Mutations in a minibinder directed at a Sphingomonas head-tail connector protein

The site on this Sphingomonas head-tail connector protein posed a problem of mixed chemistry. Its helices and loops presented aliphatic and aromatic side chains interspersed with polar groups and bordered by acidic residues, and a binder had to cover the nonpolar surface without burying polar atoms unpaired.

Target sequence: MTELVALSDIKNDLGLDPGATDQDARIKRLIKAARRSVEKRIGYSVVGDEPTIPVDDIDVVRQAICLIVATWFALPEGVSVDGRAGSAELPLGVSWLLDPVAKWAED

Starting binder, 88 residues: SEYKKIKRKILSDLTKKFFRIVRLGRSKDEKVSEKDLEEAIEALQNYLKKVKEYFEKKGDKEKAEQAEKMSEFVDEIFKFILERYRKR

Folding the sequences together gives this model.
Amino acid sequence: MTELVALSDIKNDLGLDPGATDQDARIKRLIKAARRSVEKRIGYSVVGDEPTIPVDDIDVVRQAICLIVATWFALPEGVSVDGRAGSAELPLGVSWLLDPVAKWAED
Amino acid sequence: SEYKKIKRKILSDLTKKFFRIVRLGRSKDEKVSEKDLEEAIEALQNYLKKVKEYFEKKGDKEKAEQAEKMSEFVDEIFKFILERYRKR
């Protein structure tokens, strides 16, 4: 099972030439890291042969991953806001999207 | 619910605005100016101000505070984007 958010979609959103591959490895790492962070927050898996995420929540999770990738990619490679390298810390505002779809959430 | 849909719309709009800023800041097109970057960042800041005001009126102080923190984050990103542009 491939990532829920495709590399090509992120490159299109960034305005990158589909044939330009100089950022591909970085973007792939960001997509993977964003997906893992989202899965940890919501308590569902979104990839693999038997993802556990409710079907109706897939679009919300896709949007969250895109937002996370956009905000992380905005920083120069190797630079952290406030000097943190926290792998579990999500960009501000992502909780608005994810908390209602988390396994333990009440709307 | 209407509140859930509004939050999703806000985050979709934020995503688009962040991608636009990153695209402009990394553009090799000589037609992209520092003013274009400043205008894109200002547009995001104005949007976040409206988002903060919306949640303040709804009494959701946590989300209003998150909008303010995102505005601070945008200011930090602007510094890095400007530095890269000026080093070209």

All structures were modelled, and every binding effect was a prediction drawn from them rather than a measurement.

In the starting design, binder helix 1 laid L11 against target L97, T15 and F18 against target L67, and F19 against a patch around target L14 and A70. Binder helices 2 and 3 gathered around target W96, and farther along helix 3, binder F80 reached the target loop at L75 and P76. Each trial mutated the best binder so far, called the parent, and mutations were carried forward only when they improved on it.

In trial 1, K4Y+F80M gave a binder predicted to be on par with the parent. Binder K4, early in helix 1, had only grazed target P100, V101 and D107, while binder F80 had rested on target L75 and P76. The variant could not be placed reliably, so its contacts offered no explanation. Neither mutation was kept.

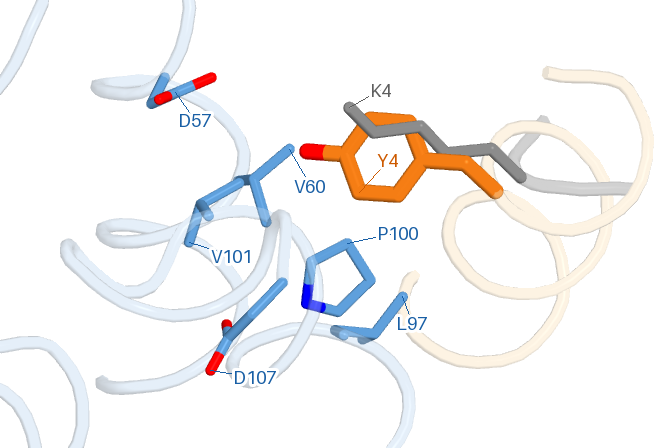
K4Y is shown near target D57, P100, V101 and D107, with the old side chain in gray, the new one in orange and target residues in blue. The close-ups each come from a single predicted structure, whose polar contacts are dashed; some don't hold up in repeat predictions, and the text doesn't count them.

In trial 2, L11Q+F55P seemed to hurt predicted binding. Binder L11 had lain against target L97, and binder F55, in helix 2, against target W96; the variant's position on the target was uncertain. A polar amide might have suited the nonpolar surface poorly, and proline might have disrupted the helix, but the two effects could not be separated.

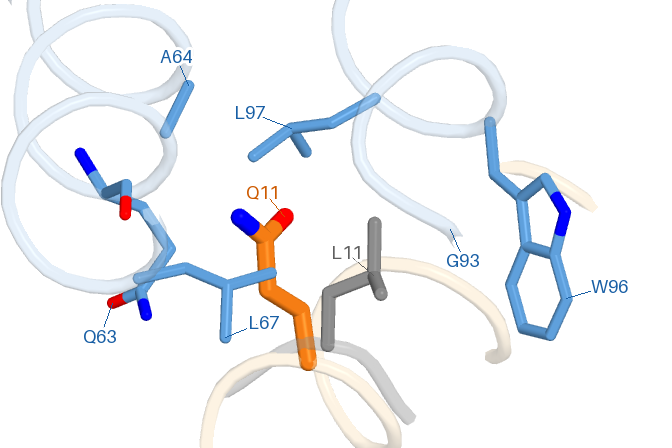
L11Q is shown near target Q63, A64, L67 and L97, with the variant superimposed on the earlier design's pose.

The computed verdict on A67V, in trial 3, was improved binding. In binder helix 3, alanine had scarcely reached target W96, whereas valine packed against it, suggesting that the added methyl groups filled space beside the indole ring. Binder K4 also gained contact with target P100, and binder K7 met target L97 and hydrogen-bonded to the backbone of target W96, although binder F19 lost contact with target I10. This variant became the parent.

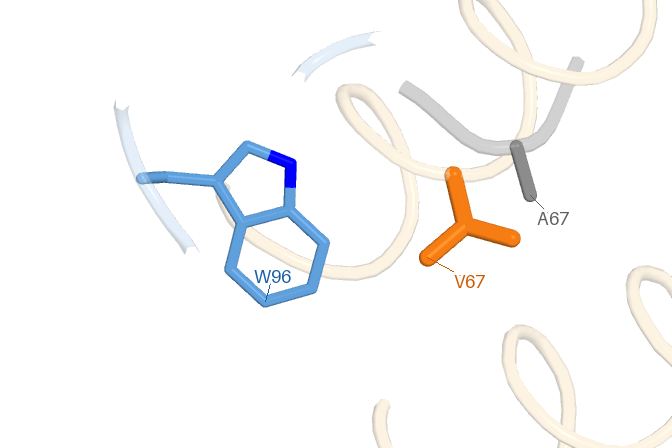
A67V is shown beside target W96.

In trial 4, the complex between the target and the M70L variant was predicted to be less tight than the parent's. Methionine, in binder helix 3, had spanned target L92, G93 and W96, of which leucine retained only G93. Binder F73 also lost target L92, while binder I77 gained target L75. The shorter, branched leucine probably lacked the reach of the flexible thioether chain.

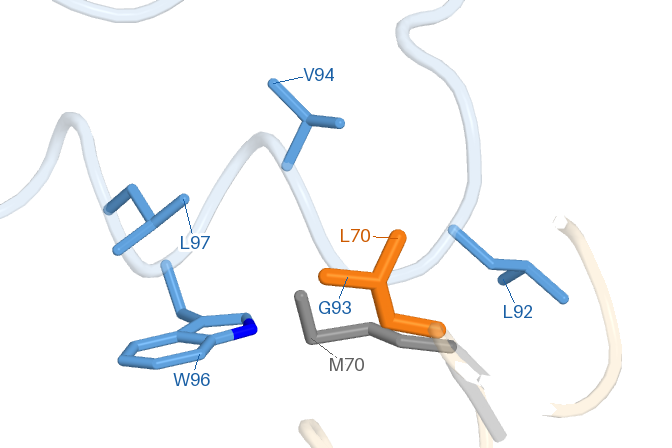
M70L is shown with target L92, G93, V94, W96 and L97.

In trial 5, L11F left the binder likely much looser than the parent, according to the prediction. Binder L11 had nestled among target V60, Q63, A64 and L97, and no dependable binding mode emerged with phenylalanine. Since both residues are hydrophobic, the ring was presumably the wrong size or shape for that space.

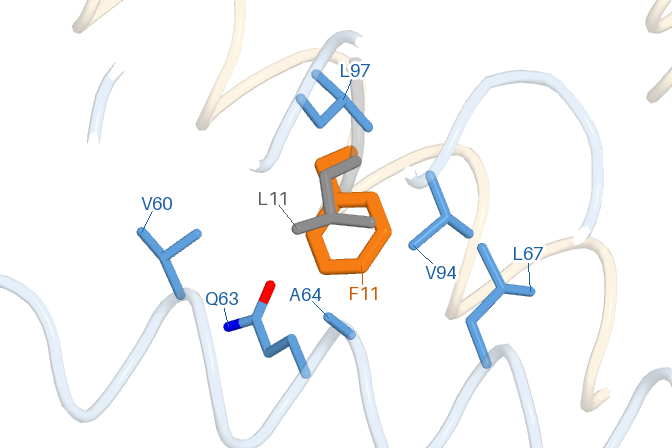
L11F is shown among target V60, Q63, A64 and L97.

In trial 6, V74L seemed to help modelled binding. Valine, in binder helix 3, had contacted target L92, whereas leucine only brushed target T71. Binder I77 shifted from target T71 to L75, binder F18 lost target A74, and binder F73 lost target L92. These contacts did not readily explain the gain, although the helix might have settled differently. V74L joined A67V in the parent.

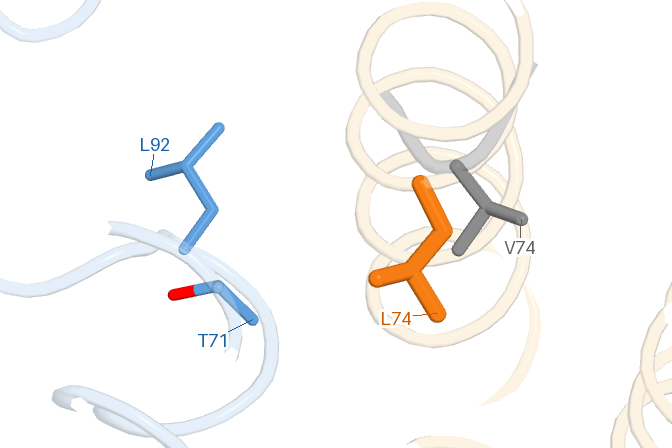
V74L is shown with target T71 and L92.

The verdict on L11V, in trial 7, was greatly reduced predicted binding. Valine preserved the contacts with target V60, Q63 and L97 but no longer reached target A64. It probably underfilled the space, and its lower helix propensity might have added to the cost. Together with L11F, this suggested a narrow tolerance for side-chain shape.

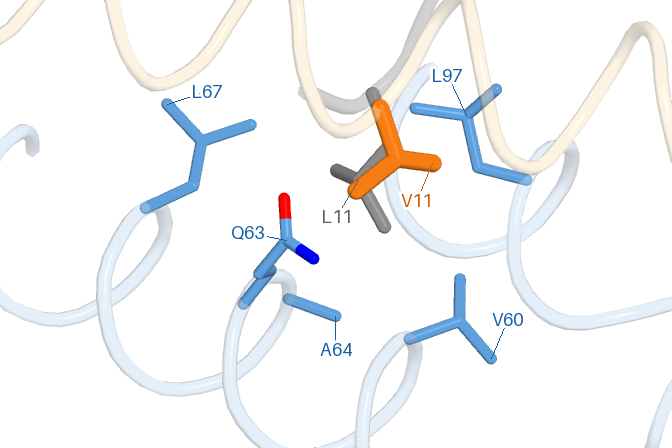
L11V is shown among target V60, Q63, A64 and L97.

In trial 8, the F80L variant was expected to bind the target far less tightly than the parent. The binder's phenylalanine had covered target L75 and P76, but leucine held only P76, while binder F73 regained target L92. Reduced coverage of the loop might have mattered in this sequence, although replacing F80 had carried no evident penalty alongside K4Y.

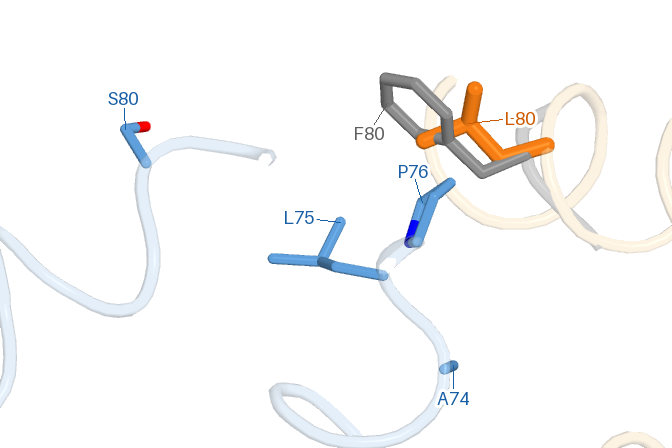
F80L is shown near target A74, L75, P76 and S80.

In trial 9, S12D gave a binder computed to be looser than the parent. In binder helix 1, serine had made a backbone-mediated hydrogen bond with target Q63, and aspartate also hydrogen-bonded to that residue. The contacts alone thus left the loss unexplained, but desolvating a carboxylate against an acidic target could have been costly.

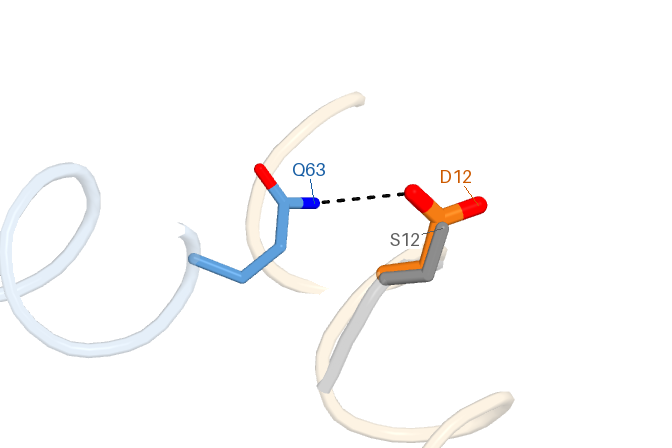
S12D is shown beside target Q63.

In trial 10, K50E+I77V seemed not to matter for predicted binding. Binder position 50, in helix 2, made no consistent target contact with either charge, and valine at binder position 77, in helix 3, touched target L75 as isoleucine had. The interface appeared little altered, and the parent was retained.

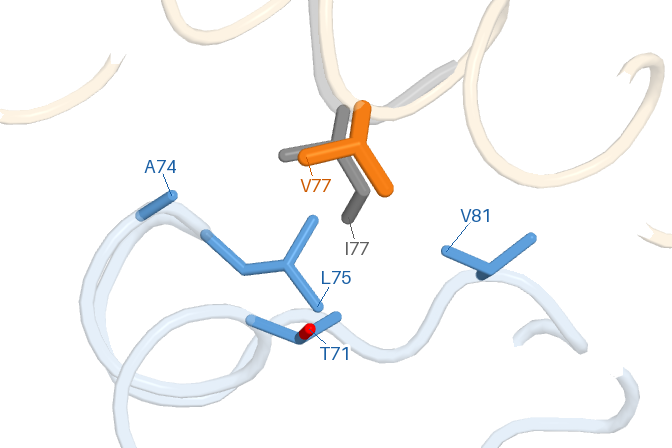
I77V is shown with target T71, A74, L75 and V81.

The modelled verdict on K4G+Q66Y, in trial 11, was essentially unchanged binding. Glycine gave up most of the contact between binder K4 and target P100, while tyrosine, in binder helix 3, leaned on target W96 as glutamine had. Either both changes were minor or they offset each other, and neither was carried forward.

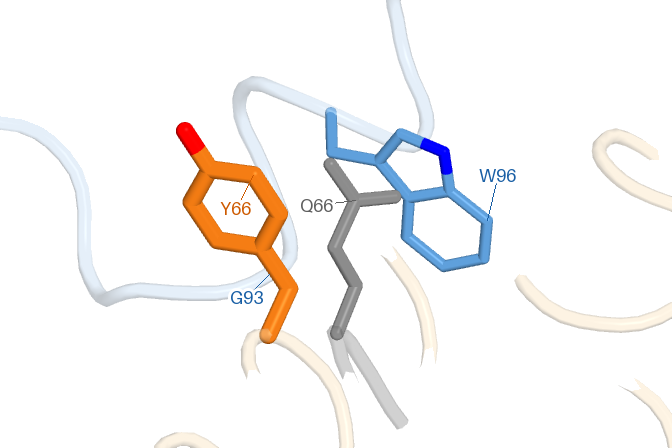
Q66Y is shown with target G93 and W96.

In trial 12, the complex with the L11K variant was predicted to be far weaker than that with the parent. Leucine had fitted among target V60, Q63, A64 and L97, but the lysine variant had no well-defined placement. Burying a charged amine in this largely nonpolar recess was the likely difficulty.

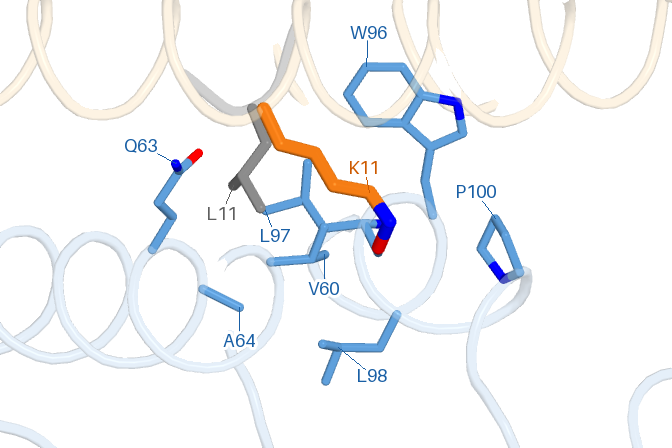
L11K is shown among target V60, Q63, A64 and L97.

In trial 13, F73W+F80L yielded a binder expected to be about level with the parent. In helix 3, binder F73 had contacted target T71 and P91, and tryptophan kept only P91. Leucine at binder position 80 lost target P76 and merely skimmed target L75. Because F80L alone had been very damaging in the same parent, F73W apparently compensated, though the contacts did not show how. The pair was not adopted.

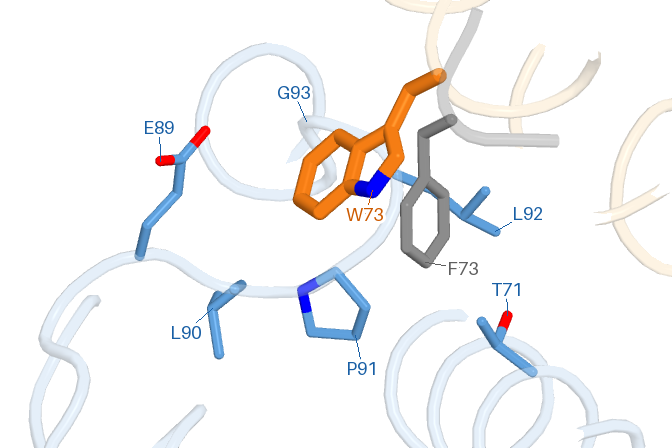
F73W is shown near target T71, P91 and L92.

In trial 14, R84F appeared to hurt computed binding. Arginine, late in binder helix 3, had made glancing contact with target F73, A74, L75 and P76, whereas phenylalanine found no lasting partner on the target. The mutation probably traded a well-solvated charge for an exposed hydrophobic ring.

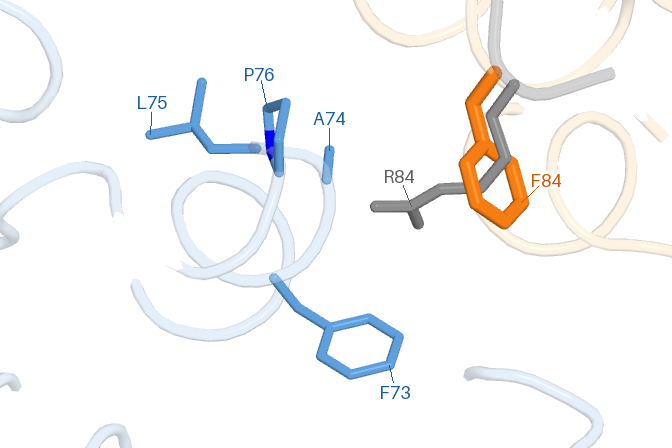
R84F is shown near target F73, A74, L75 and P76.

The verdict on F18W+Q66F, in trial 15, was sharply reduced predicted binding. Binder F18 had sat against target L67, A70 and T71, and binder Q66 against target W96; the variant could not be positioned with confidence. The earlier tolerance of tyrosine at position 66 hinted that the bulky tryptophan was responsible, but neither mutation was tested alone.

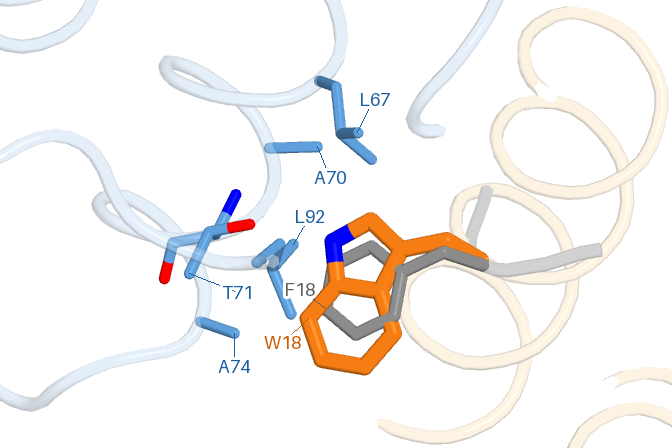
F18W is shown with target L67, A70, T71 and A74.

In trial 16, the complex between the target and the F18Q+K63L variant was predicted to be far tighter than the parent's. Glutamine gave up target A70 but stayed against target L67 and hydrogen-bonded to target T71, offering its hydroxyl a partner that phenylalanine could not. In binder helix 3, leucine replaced lysine against target W96, presenting an uncharged surface to the indole. Binder I10 gained target W96, and binder T15 gained target C66 and a hydrogen bond to the backbone of target Q63, while binder L14 lost its packing against target L67. Either mutation could have driven the improvement, and both entered the parent.

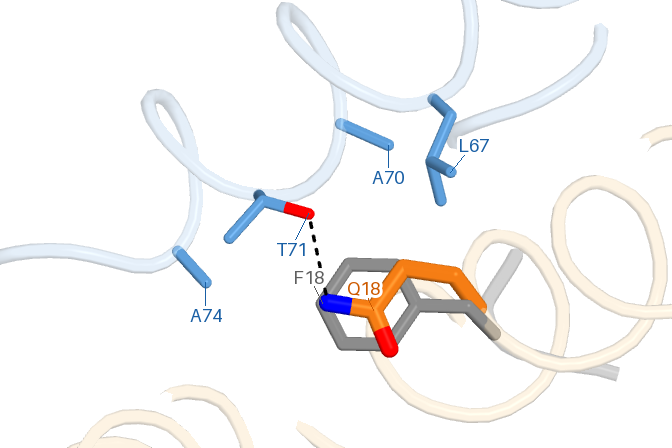
F18Q is shown with target L67, A70, T71 and A74.

In trial 17, F19Y produced a binder modelled as much looser than the parent. Binder F19 had been surrounded by target I10, D13, L14, C66 and A70, and the tyrosine variant gave no trustworthy arrangement. The added hydroxyl probably lacked either room or a hydrogen-bond partner there.

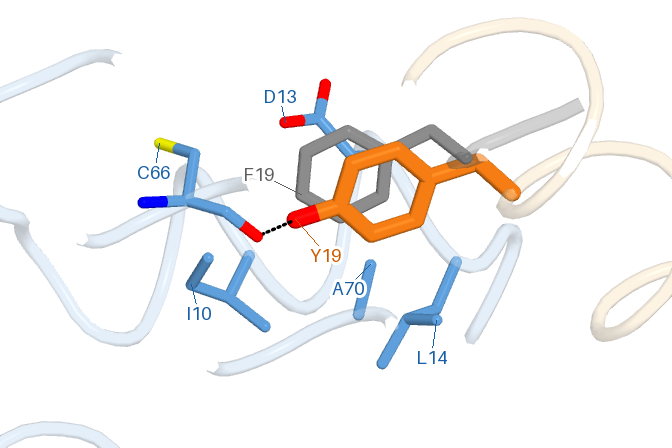
F19Y is shown among target I10, D13, L14, C66 and A70.

In trial 18, L14I seemed to hurt predicted binding severely. Binder L14, in helix 1, had only lightly touched target L67 and L97, and isoleucine made no persistent contact. Binder K7 lost both target P100 and its hydrogen bond to the backbone of target W96, binder I10 lost target L97, and binder R26 approached the like-charged target R26. Branching next to the backbone might have altered how helix 1 was seated.

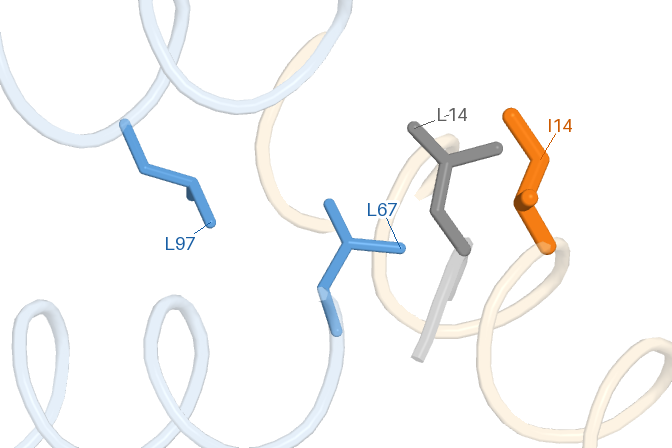
Binder mutation L14I is shown near target L67 and L97.

The best design was therefore that of trial 16, carrying F18Q+K63L+A67V+V74L. It was predicted to bind far better than the starting binder, and its interface was modelled with confidence.

Final binder: SEYKKIKRKILSDLTKKQFRIVRLGRSKDEKVSEKDLEEAIEALQNYLKKVKEYFEKKGDKELAEQVEKMSEFLDEIFKFILERYRKR

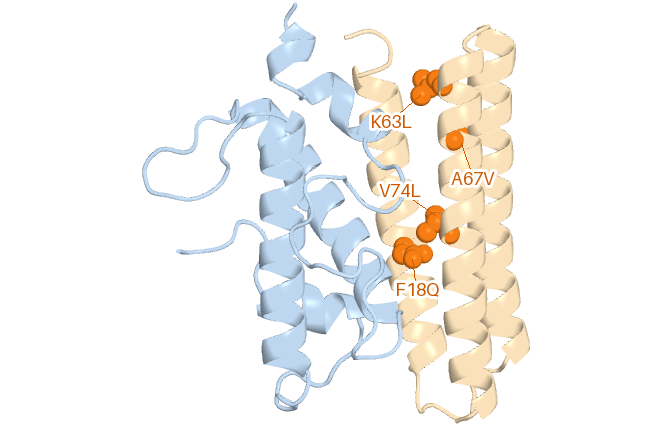
The whole final complex is shown with the target in pale blue, the binder in pale orange and the side chains that differ from the start as orange spheres.

Overall, the predictions favored closely fitted hydrophobic residues on binder helix 1: leucine at position 11 among target V60, A64 and L97, phenylalanine at 19 against target L14 and A70, and leucine rather than isoleucine at 14. Polar contacts accompanied them in the final model, where binder Q18 hydrogen-bonded to target T71, binder K7, R8, T15 and R23 bonded to the target backbone, and binder K4 and R8 formed salt bridges with target D57. On binder helix 3, they favored valine at 67 and methionine at 70 beside target W96, leucine at 63 in combination with Q18, leucine at 74, and phenylalanine at 80 over target L75 and P76, at least while binder F73 remained. They disfavored a smaller, larger or charged side chain at binder position 11, a hydroxyl on the ring at 19, aspartate at 12 and phenylalanine at 84, and, less certainly, tryptophan at 18, glutamine at 11 and proline at 55.